Mutating a nanobody against mercuric reductase

The target was mercuric reductase from Actinomycetes, possibly a single domain of it: MSTTVKVNGMTCNHCVAHVTEELMELPGVDAVDVTLDPKGTSEVRVTTSAEVSDEALRGAVDEAGNYSVVEIVRS

The starting nanobody was: QVQLVETGGGLVQPGGSLRLSCTASGFTIYDNFMYWVRQAPGKGLEWLSGISKYSGKTSYARSVKGRFTISRDNAKNTLYLQMNSLQPDDTAVYFCVKDSRTKGGTYYSDYWGQGTQVTVSS

Predicted complex (target, then binder):
Amino acid sequence: MSTTVKVNGMTCNHCVAHVTEELMELPGVDAVDVTLDPKGTSEVRVTTSAEVSDEALRGAVDEAGNYSVVEIVRS
Amino acid sequence: QVQLVETGGGLVQPGGSLRLSCTASGFTIYDNFMYWVRQAPGKGLEWLSGISKYSGKTSYARSVKGRFTISRDNAKNTLYLQMNSLQPDDTAVYFCVKDSRTKGGTYYSDYWGQGTQVTVSS
């Protein structure tokens, strides 16, 4: 299963590392892949083996730092 | 105390492969988020790939997904980056990094190796 979390505010490699770390700690997440757009909306593709709620995804991003989840796209 | 030593860089032709190694001391790779970044000449730092503590879940930048593979050997306390299908754009100094973030958003400087040069030249 694949879910894209669209995130504003990720500006550097530390941002990517922290967001990736928090997402990978969620139960059911197998992998995280990032397209960084430091001046706009970055795309974080989350591969899951079980359902991961919107609330869990937002919570992980919030735990990583001061970022904004602007959209969660499932498919 | 904490040290990271990268090896395995060098000169390679386009389409070639290299495996980078990062030997850690002063901490256990198994217990820590580890990642690779690179810096091409005249450019900023680019995050490439990370591996989670314990379970070893992996993450990749889209630009390298499918070509690069992060892995570790916990018994040797060593992190690896297998790089395939290398192109001139992959020319950079590659760094192994230990994450030092504390939970709750308090940050310390991450620990970095000295870097290893990878040059892809036709």
């Amino acid at each position: 299963m694949s879910t894209t979390v669209k995130v504003n505010g990720m500006t550097c490699n530390h941002c990517v590392a922290h967001v990736t770390e928090e997402l990978m700690e969620l139960p059911g997440v197998d992998a995280v892949d990032v397209t960084l757009d430091p001046k706009g909306t970055s795309e974080v593709r989350v591969t899951t083996s079980a359902e991961v709620s919107d609330e869990a995804l937002r919570g992980a991003v919030d735990e990583a730092g001061n970022y904004s989840v602007v959209e969660i796209v499932r498919s | 105390q904490v040290q990271l030593v990268e090896t395995g860089g060098g000169l390679v032709q386009p389409g070639g492969s290299l495996r980078l190694s990062c030997t850690a001391s002063g901490f256990t790779i198994y217990d820590n988020f580890m990642y690779w970044v690179r810096q091409a000449p005249g450019k900023g730092l680019e995050w490439l790939s990370g591996i989670s503590k314990y379970s070893g879940k992996t993450s990749y930048a889209r630009s390298v997904k499918g070509r690069f593979t992060i892995s570790r050997d916990n018994a040797k306390n060593t992190l690896y980056l297998q790089m395939n299908s290398l192109q001139p754009d992959d020319t950079a100094v590659y760094f192994c990094v230990k994450d030092s973030r504390t939970k709750g958003g308090t940050y310390y400087s991450d620990y970095w190796g000295q870097g290893t040069q990878v040059t892809v030249s036709s």

All structures and binding effects here were computed, and would need experiments to confirm them.

The first design changed the nanobody, numbered sequentially, by Y to S at position 30, F to Y at 33 and D to L at 99. Y30 had no lasting contact, F33 lay against target E21 and M24, and D99 sat near the similarly charged E21. The prediction was that these mutations strengthened binding. Y33 added contact with target A17 and a hydrogen bond to T20, while L99 met target H18 and E21. The new hydroxyl and relief of charge repulsion may both have helped. This design became the template for further mutations.

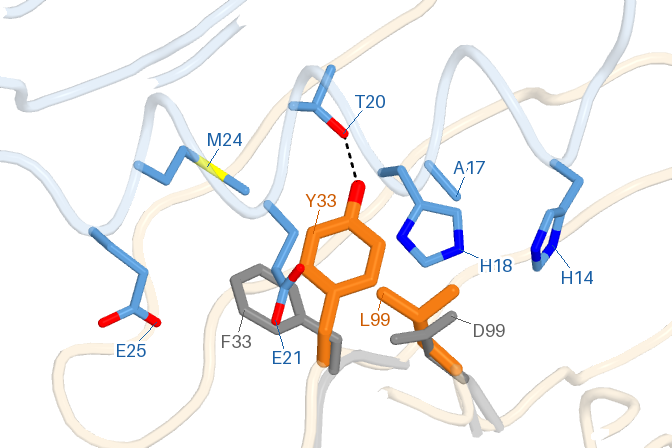
F to Y at position 33 and D to L at 99 near target T20 and E21, with old side chains gray, new ones orange and target residues blue. Here and below, any dashes link polar atoms that lie close in one sampled model; only those that persist from model to model count as bonds in the text.

Next came Y to W at position 33, Y to F at 35, I to V at 51 and D to S at 110. Y33 had hydrogen-bonded to target T20 and D110 to target H14, Y35 touched target A17, and I51 had no stable contact. Predicted affinity fell sharply relative to the template. No reliable complex emerged, perhaps because hydrogen-bonding groups were removed or displaced.

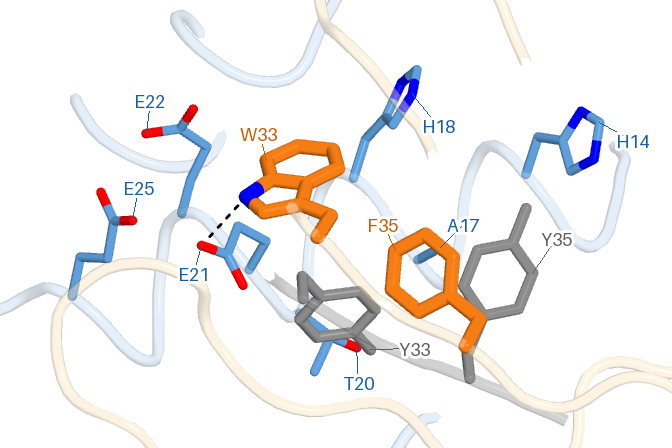
Y to W at position 33 and Y to F at 35, near target A17, T20 and E21.

Another design combined Y to V at position 33, Y to L at 35 and S to R at 59. Both tyrosines had rested on the target helix, and S59 against target T20, M24 and V32. This variant was predicted to bind far worse. Its placement was uncertain, and either lost aromatic surface or crowding at position 59 could have been responsible.

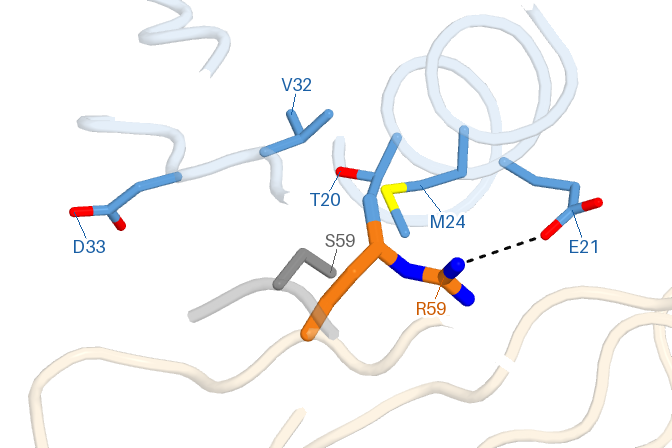
S to R at position 59, near target T20, M24 and V32.

S to F at position 59 was then tried alone, replacing the serine where the target's helix (T20, M24) met its strand (V32). The calculation suggested greatly weakened binding. No convincing arrangement was found, probably because this junction had no room for a ring.

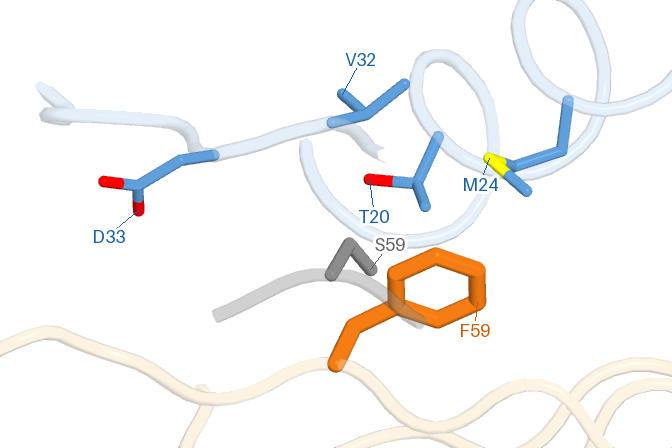
S to F at position 59, near target T20, M24 and V32.

The following design made K to R at position 57, T to V at 58, S to K at 59 and L to I at 99. K57 had hydrogen-bonded to the target backbone at M24 and V29, T58 paired backbones with target V32, S59 occupied the junction, and L99 touched target H18 and E21. Computed affinity dropped steeply. The complex was not dependably modelled, consistent with crowding at position 59, though any mutation could have contributed.

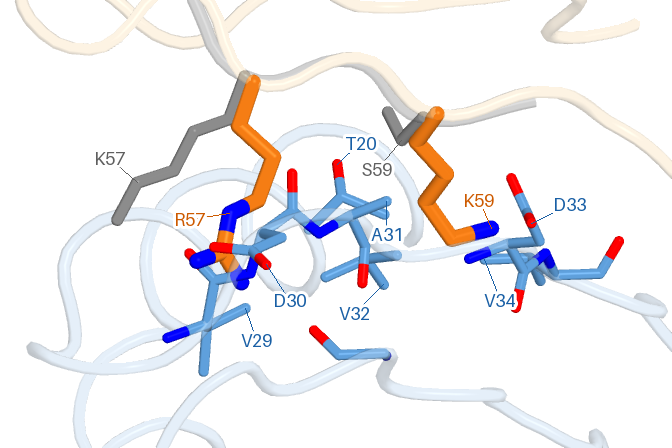
K to R at position 57 and S to K at 59, overlaid on the template's pose near target T20, V29 and V32.

K to R at position 53 replaced a CDR2 lysine that only grazed target E25. The variant was predicted to bind better and became the template. R53 formed a salt bridge with E25. Since the charge was unchanged, arginine's longer reach and broader charged group probably made the difference.

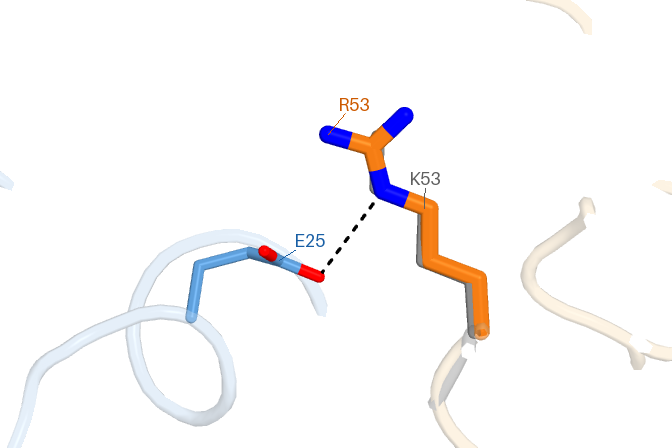
K to R at position 53, beside target E25.

In CDR3, R to Y at position 101 came with T to S at 102 and 106, and S to H at 109. Only R101 had lasting contacts, forming salt bridges with target E21 and E22. The model indicated stronger binding, and all four mutations were kept. Y101 lay against target H18 and hydrogen-bonded to E21. Binder L99 left target H18 and, along with Y108 and D110, gained packing against target H14. A closer fit may have outweighed the lost salt bridges, although no mutation was tested separately.

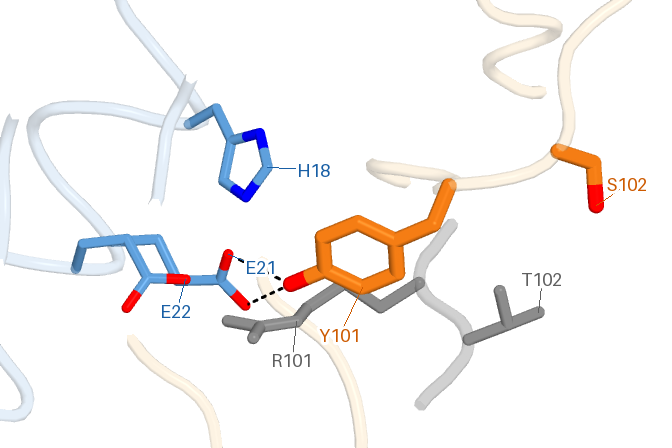
R to Y at position 101 and T to S at 102, with target H18, E21 and E22.

Y to H at position 33, S to E at 59 and L to S at 99 followed. Y33 had spanned the target helix from A17 to M24, S59 hydrogen-bonded to target V32's backbone, and L99 touched target H14, A17 and E21. Expected affinity fell far below the template's. No trustworthy structure resulted, plausibly because nonpolar packing was lost while a charge entered the tight junction.

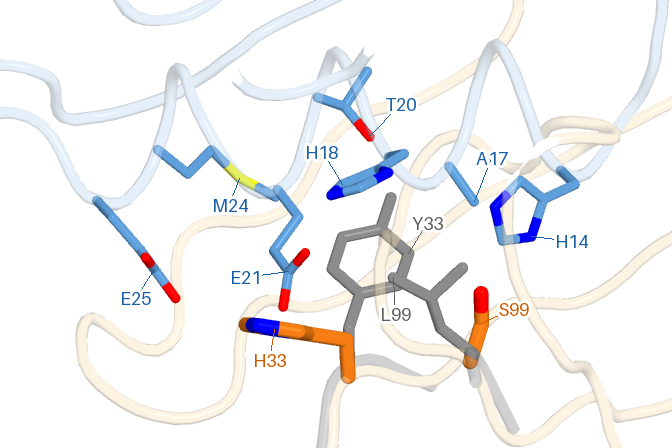
Y to H at position 33 and L to S at 99, overlaid on the template's pose near target A17, T20 and E21.

The next design carried Y to L at position 33, R to K at 53, L to P at 99 and Y to D at 108. The old residues had lined the target helix, from Y108 on target H14 to R53 on target E25. It was modelled as binding much worse. L33 reached only target A17 and E21, K53 and P99 merely brushed the helix, and D108 had no stable contact. Binder T58 also lost its backbone bond to target V32, suggesting widespread loosening.

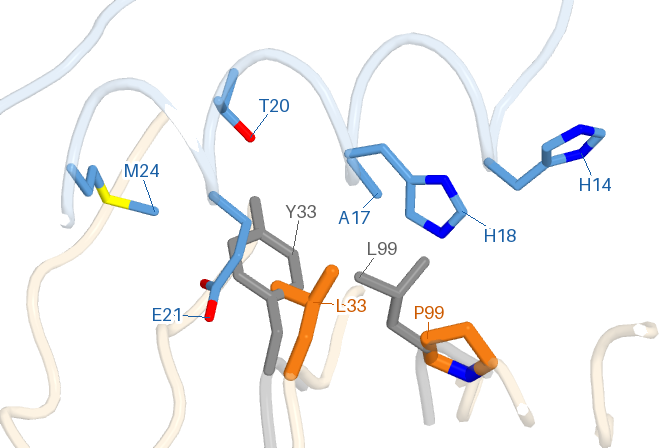
Y to L at position 33 and L to P at 99, near target A17, H18 and E21.

D to L at position 110 replaced an aspartate that touched and hydrogen-bonded to target H14. The prediction was a large loss of binding. The nanobody could not be placed reliably. Leucine's side chain cannot hydrogen-bond, so H14 probably needed a polar partner here.

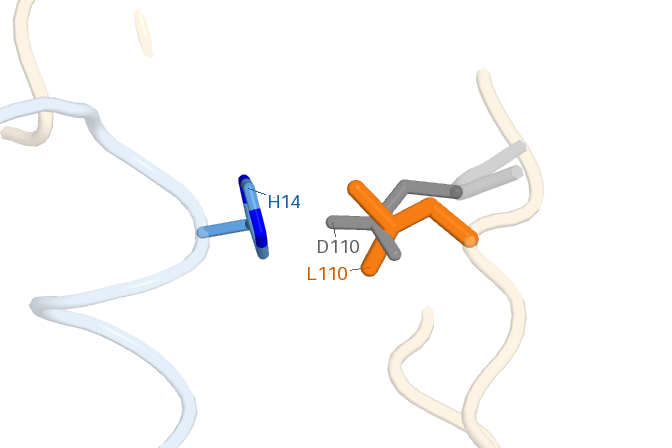
D to L at position 110, beside target H14.

S to Y at position 100 enlarged a residue that had just skimmed target H14. Computed affinity fell. Y100 made only glancing contact with target H18, which binder L99 now touched again, and binder S59 lost its hydrogen bond to target V32. The ring may have shifted the fit while adding little itself.

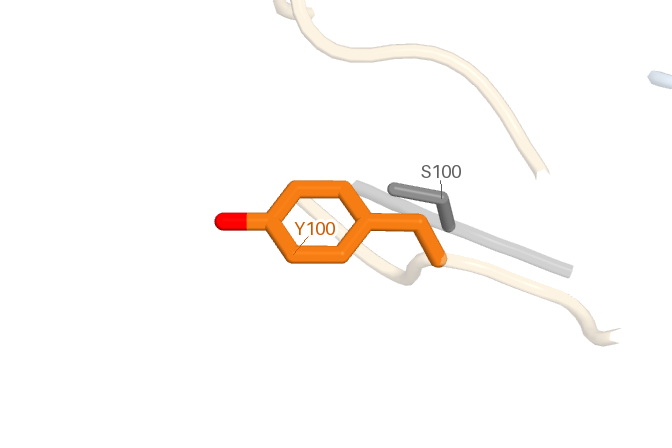
S to Y at position 100, with no target residue close enough to draw.

Y to R at position 54 altered a CDR2 residue with no persistent target contact. The variant was expected to bind better and became the template. R54 made no lasting contact either, but binder Y35 gained a hydrogen bond to target N13, W112 met that same residue, and K57 touched target D30. Long-range attraction to the acidic target was possible, but the contacts did not directly explain the mutation's effect.

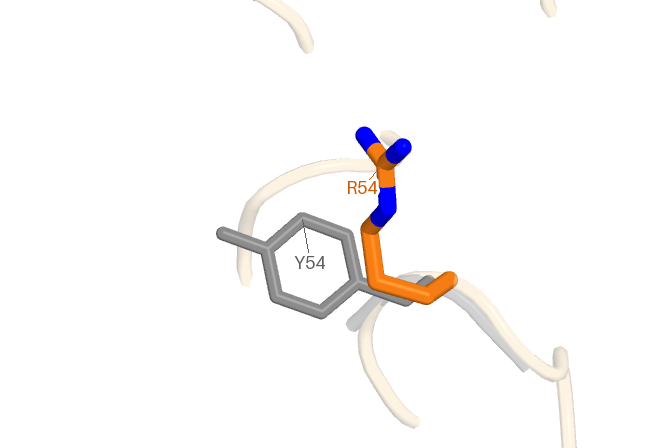
Y to R at position 54, with no target residue near enough to show.

S to W at position 52, S to L at 59 and Y to T at 108 came together. Both serines had touched target M24, and Y108 rested on target H14. The calculation pointed to much weaker binding. It gave no settled complex, possibly because the larger side chains crowded M24.

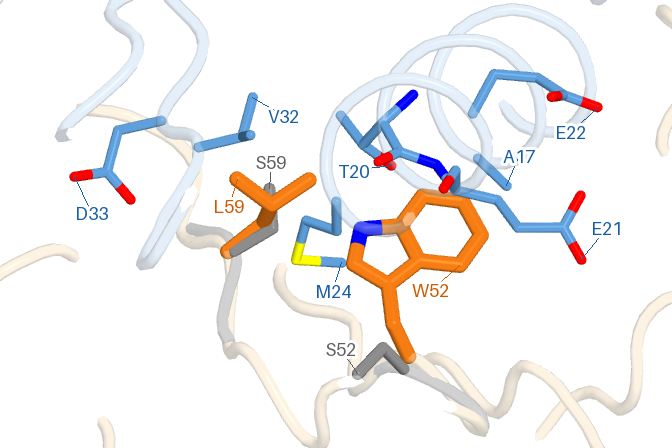
S to L at position 59 and S to W at 52, overlaid on the template's pose near target T20, M24 and V32.

Y to S at position 108, alone, replaced the ring lying against target H14. Predicted affinity declined sharply. S108 had no steady partner, and although binder W47 gained a backbone hydrogen bond to target N13, Y35 lost its bond there and R53 its salt bridge to target E25. The ring seemed to have steadied the nanobody along the whole helix.

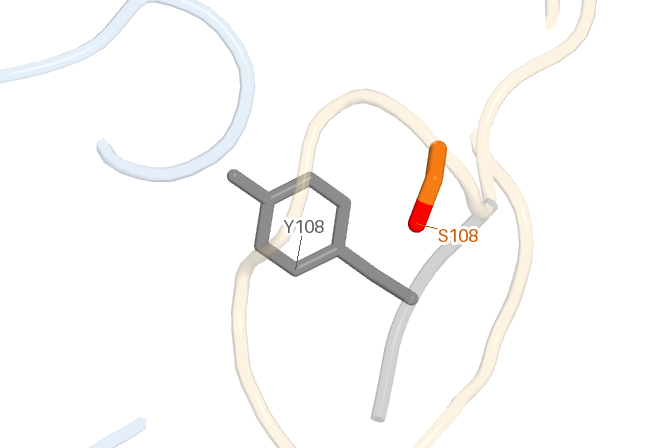
Y to S at position 108, with the template overlaid on the new pose and no target residue close enough to draw.

Another design joined Y to W at position 35, G to A at 50, S to K at 100 and D to Y at 110. Y35 had hydrogen-bonded to target N13 and D110 to target H14, while G50 and S100 made little or no contact. It was predicted to bind far worse. No credible complex formed in the model. Losing D110 might have sufficed, though added bulk could also have mattered.

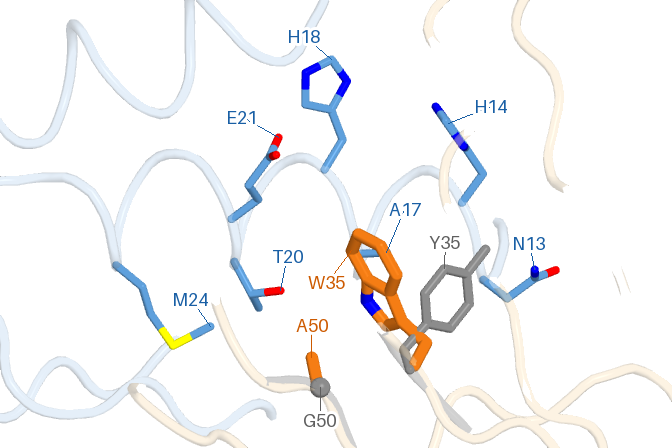
Y to W at position 35 and G to A at 50, overlaid on the template's pose near target N13, A17 and T20.

R to Y at position 53 exchanged the arginine paired with target E25. The model suggested that binding weakened greatly. Y53 scarcely reached target E21, and binder T58 lost its backbone bond to target V32. A neutral ring apparently could not substitute for the salt bridge.

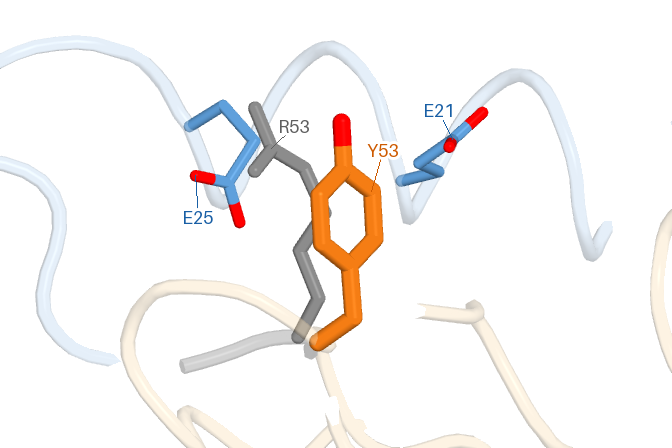
R to Y at position 53, near target E21 and E25.

K to S at position 57 accompanied S to W at 59 and Y to R at 108. K57 and S59 had hydrogen-bonded to the target backbone, and Y108 leaned on target H14. Modelled affinity fell steeply. The binding geometry was unresolved, in keeping with earlier results for a ring at position 59 or its removal from 108.

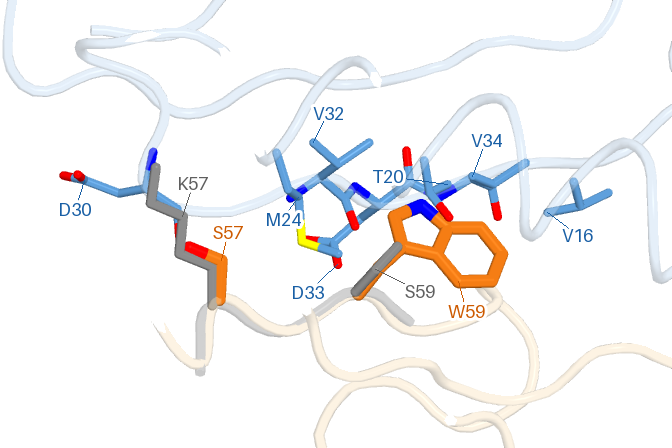
S to W at position 59 and K to S at 57, overlaid on the template's pose near target M24, D30 and V32.

Y to D at position 33 was combined with S to K at 52, R to Q at 53 and S to A at 59. Y33, S52 and S59 had all touched target M24, and R53 paired with target E25. This variant was predicted to bind worse. K52 took over the salt bridge as Q53 lost contact, and A59 kept the junction packing without the hydrogen bond. D33 sat near target E21, where repulsion probably contributed to the decline.

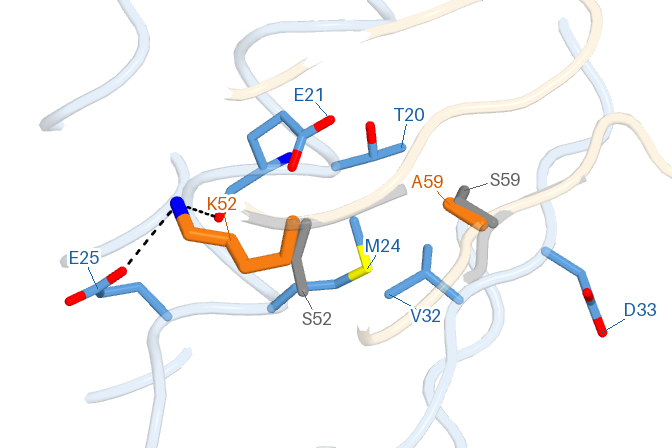
S to A at position 59 and S to K at 52, near target M24, E25 and V32.

The best design was therefore the template that introduced R54, which also carried S30, Y33, R53, L99, Y101, S102, S106 and H109. It was predicted to bind far better than the starting nanobody, with a confidently modelled interface.

Its sequence was: QVQLVETGGGLVQPGGSLRLSCTASGFTISDNYMYWVRQAPGKGLEWLSGISRRSGKTSYARSVKGRFTISRDNAKNTLYLQMNSLQPDDTAVYFCVKLSYSKGGSYYHDYWGQGTQVTVSS

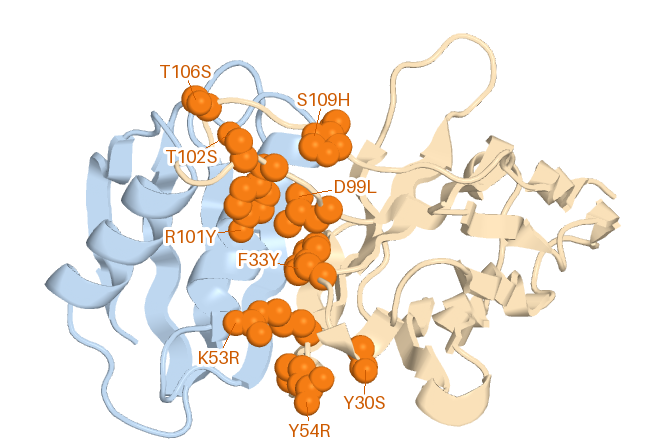
The final complex, with the target pale blue, the nanobody pale orange and side chains differing from the start as orange spheres.

The predictions favored a binder that held both the target's helix and its neighboring strand. Along the helix, they preferred tyrosine at binder position 33 to pack and hydrogen-bond to target T20, arginine at 53 for target E25, and tyrosine at 108 with aspartate at 110 around target H14. Nonpolar L99 and aromatic Y101 suited the surface near target E21, although both arrived alongside other mutations. Binder Y35, V37, W47 and W112 surrounded target N13.

Along the strand, the backbones of binder T58, Y60 and R62 paired with target V32 and V34, flanked by K57 bonding to the target backbone and K65 forming a salt bridge with target D33. The predictions favored keeping position 59 small, since every design with a residue larger than serine there lacked a reliable complex. They also argued against placing acidic side chains near target E21, leaving target E25 without a positive partner, or removing the ring or the aspartate beside target H14.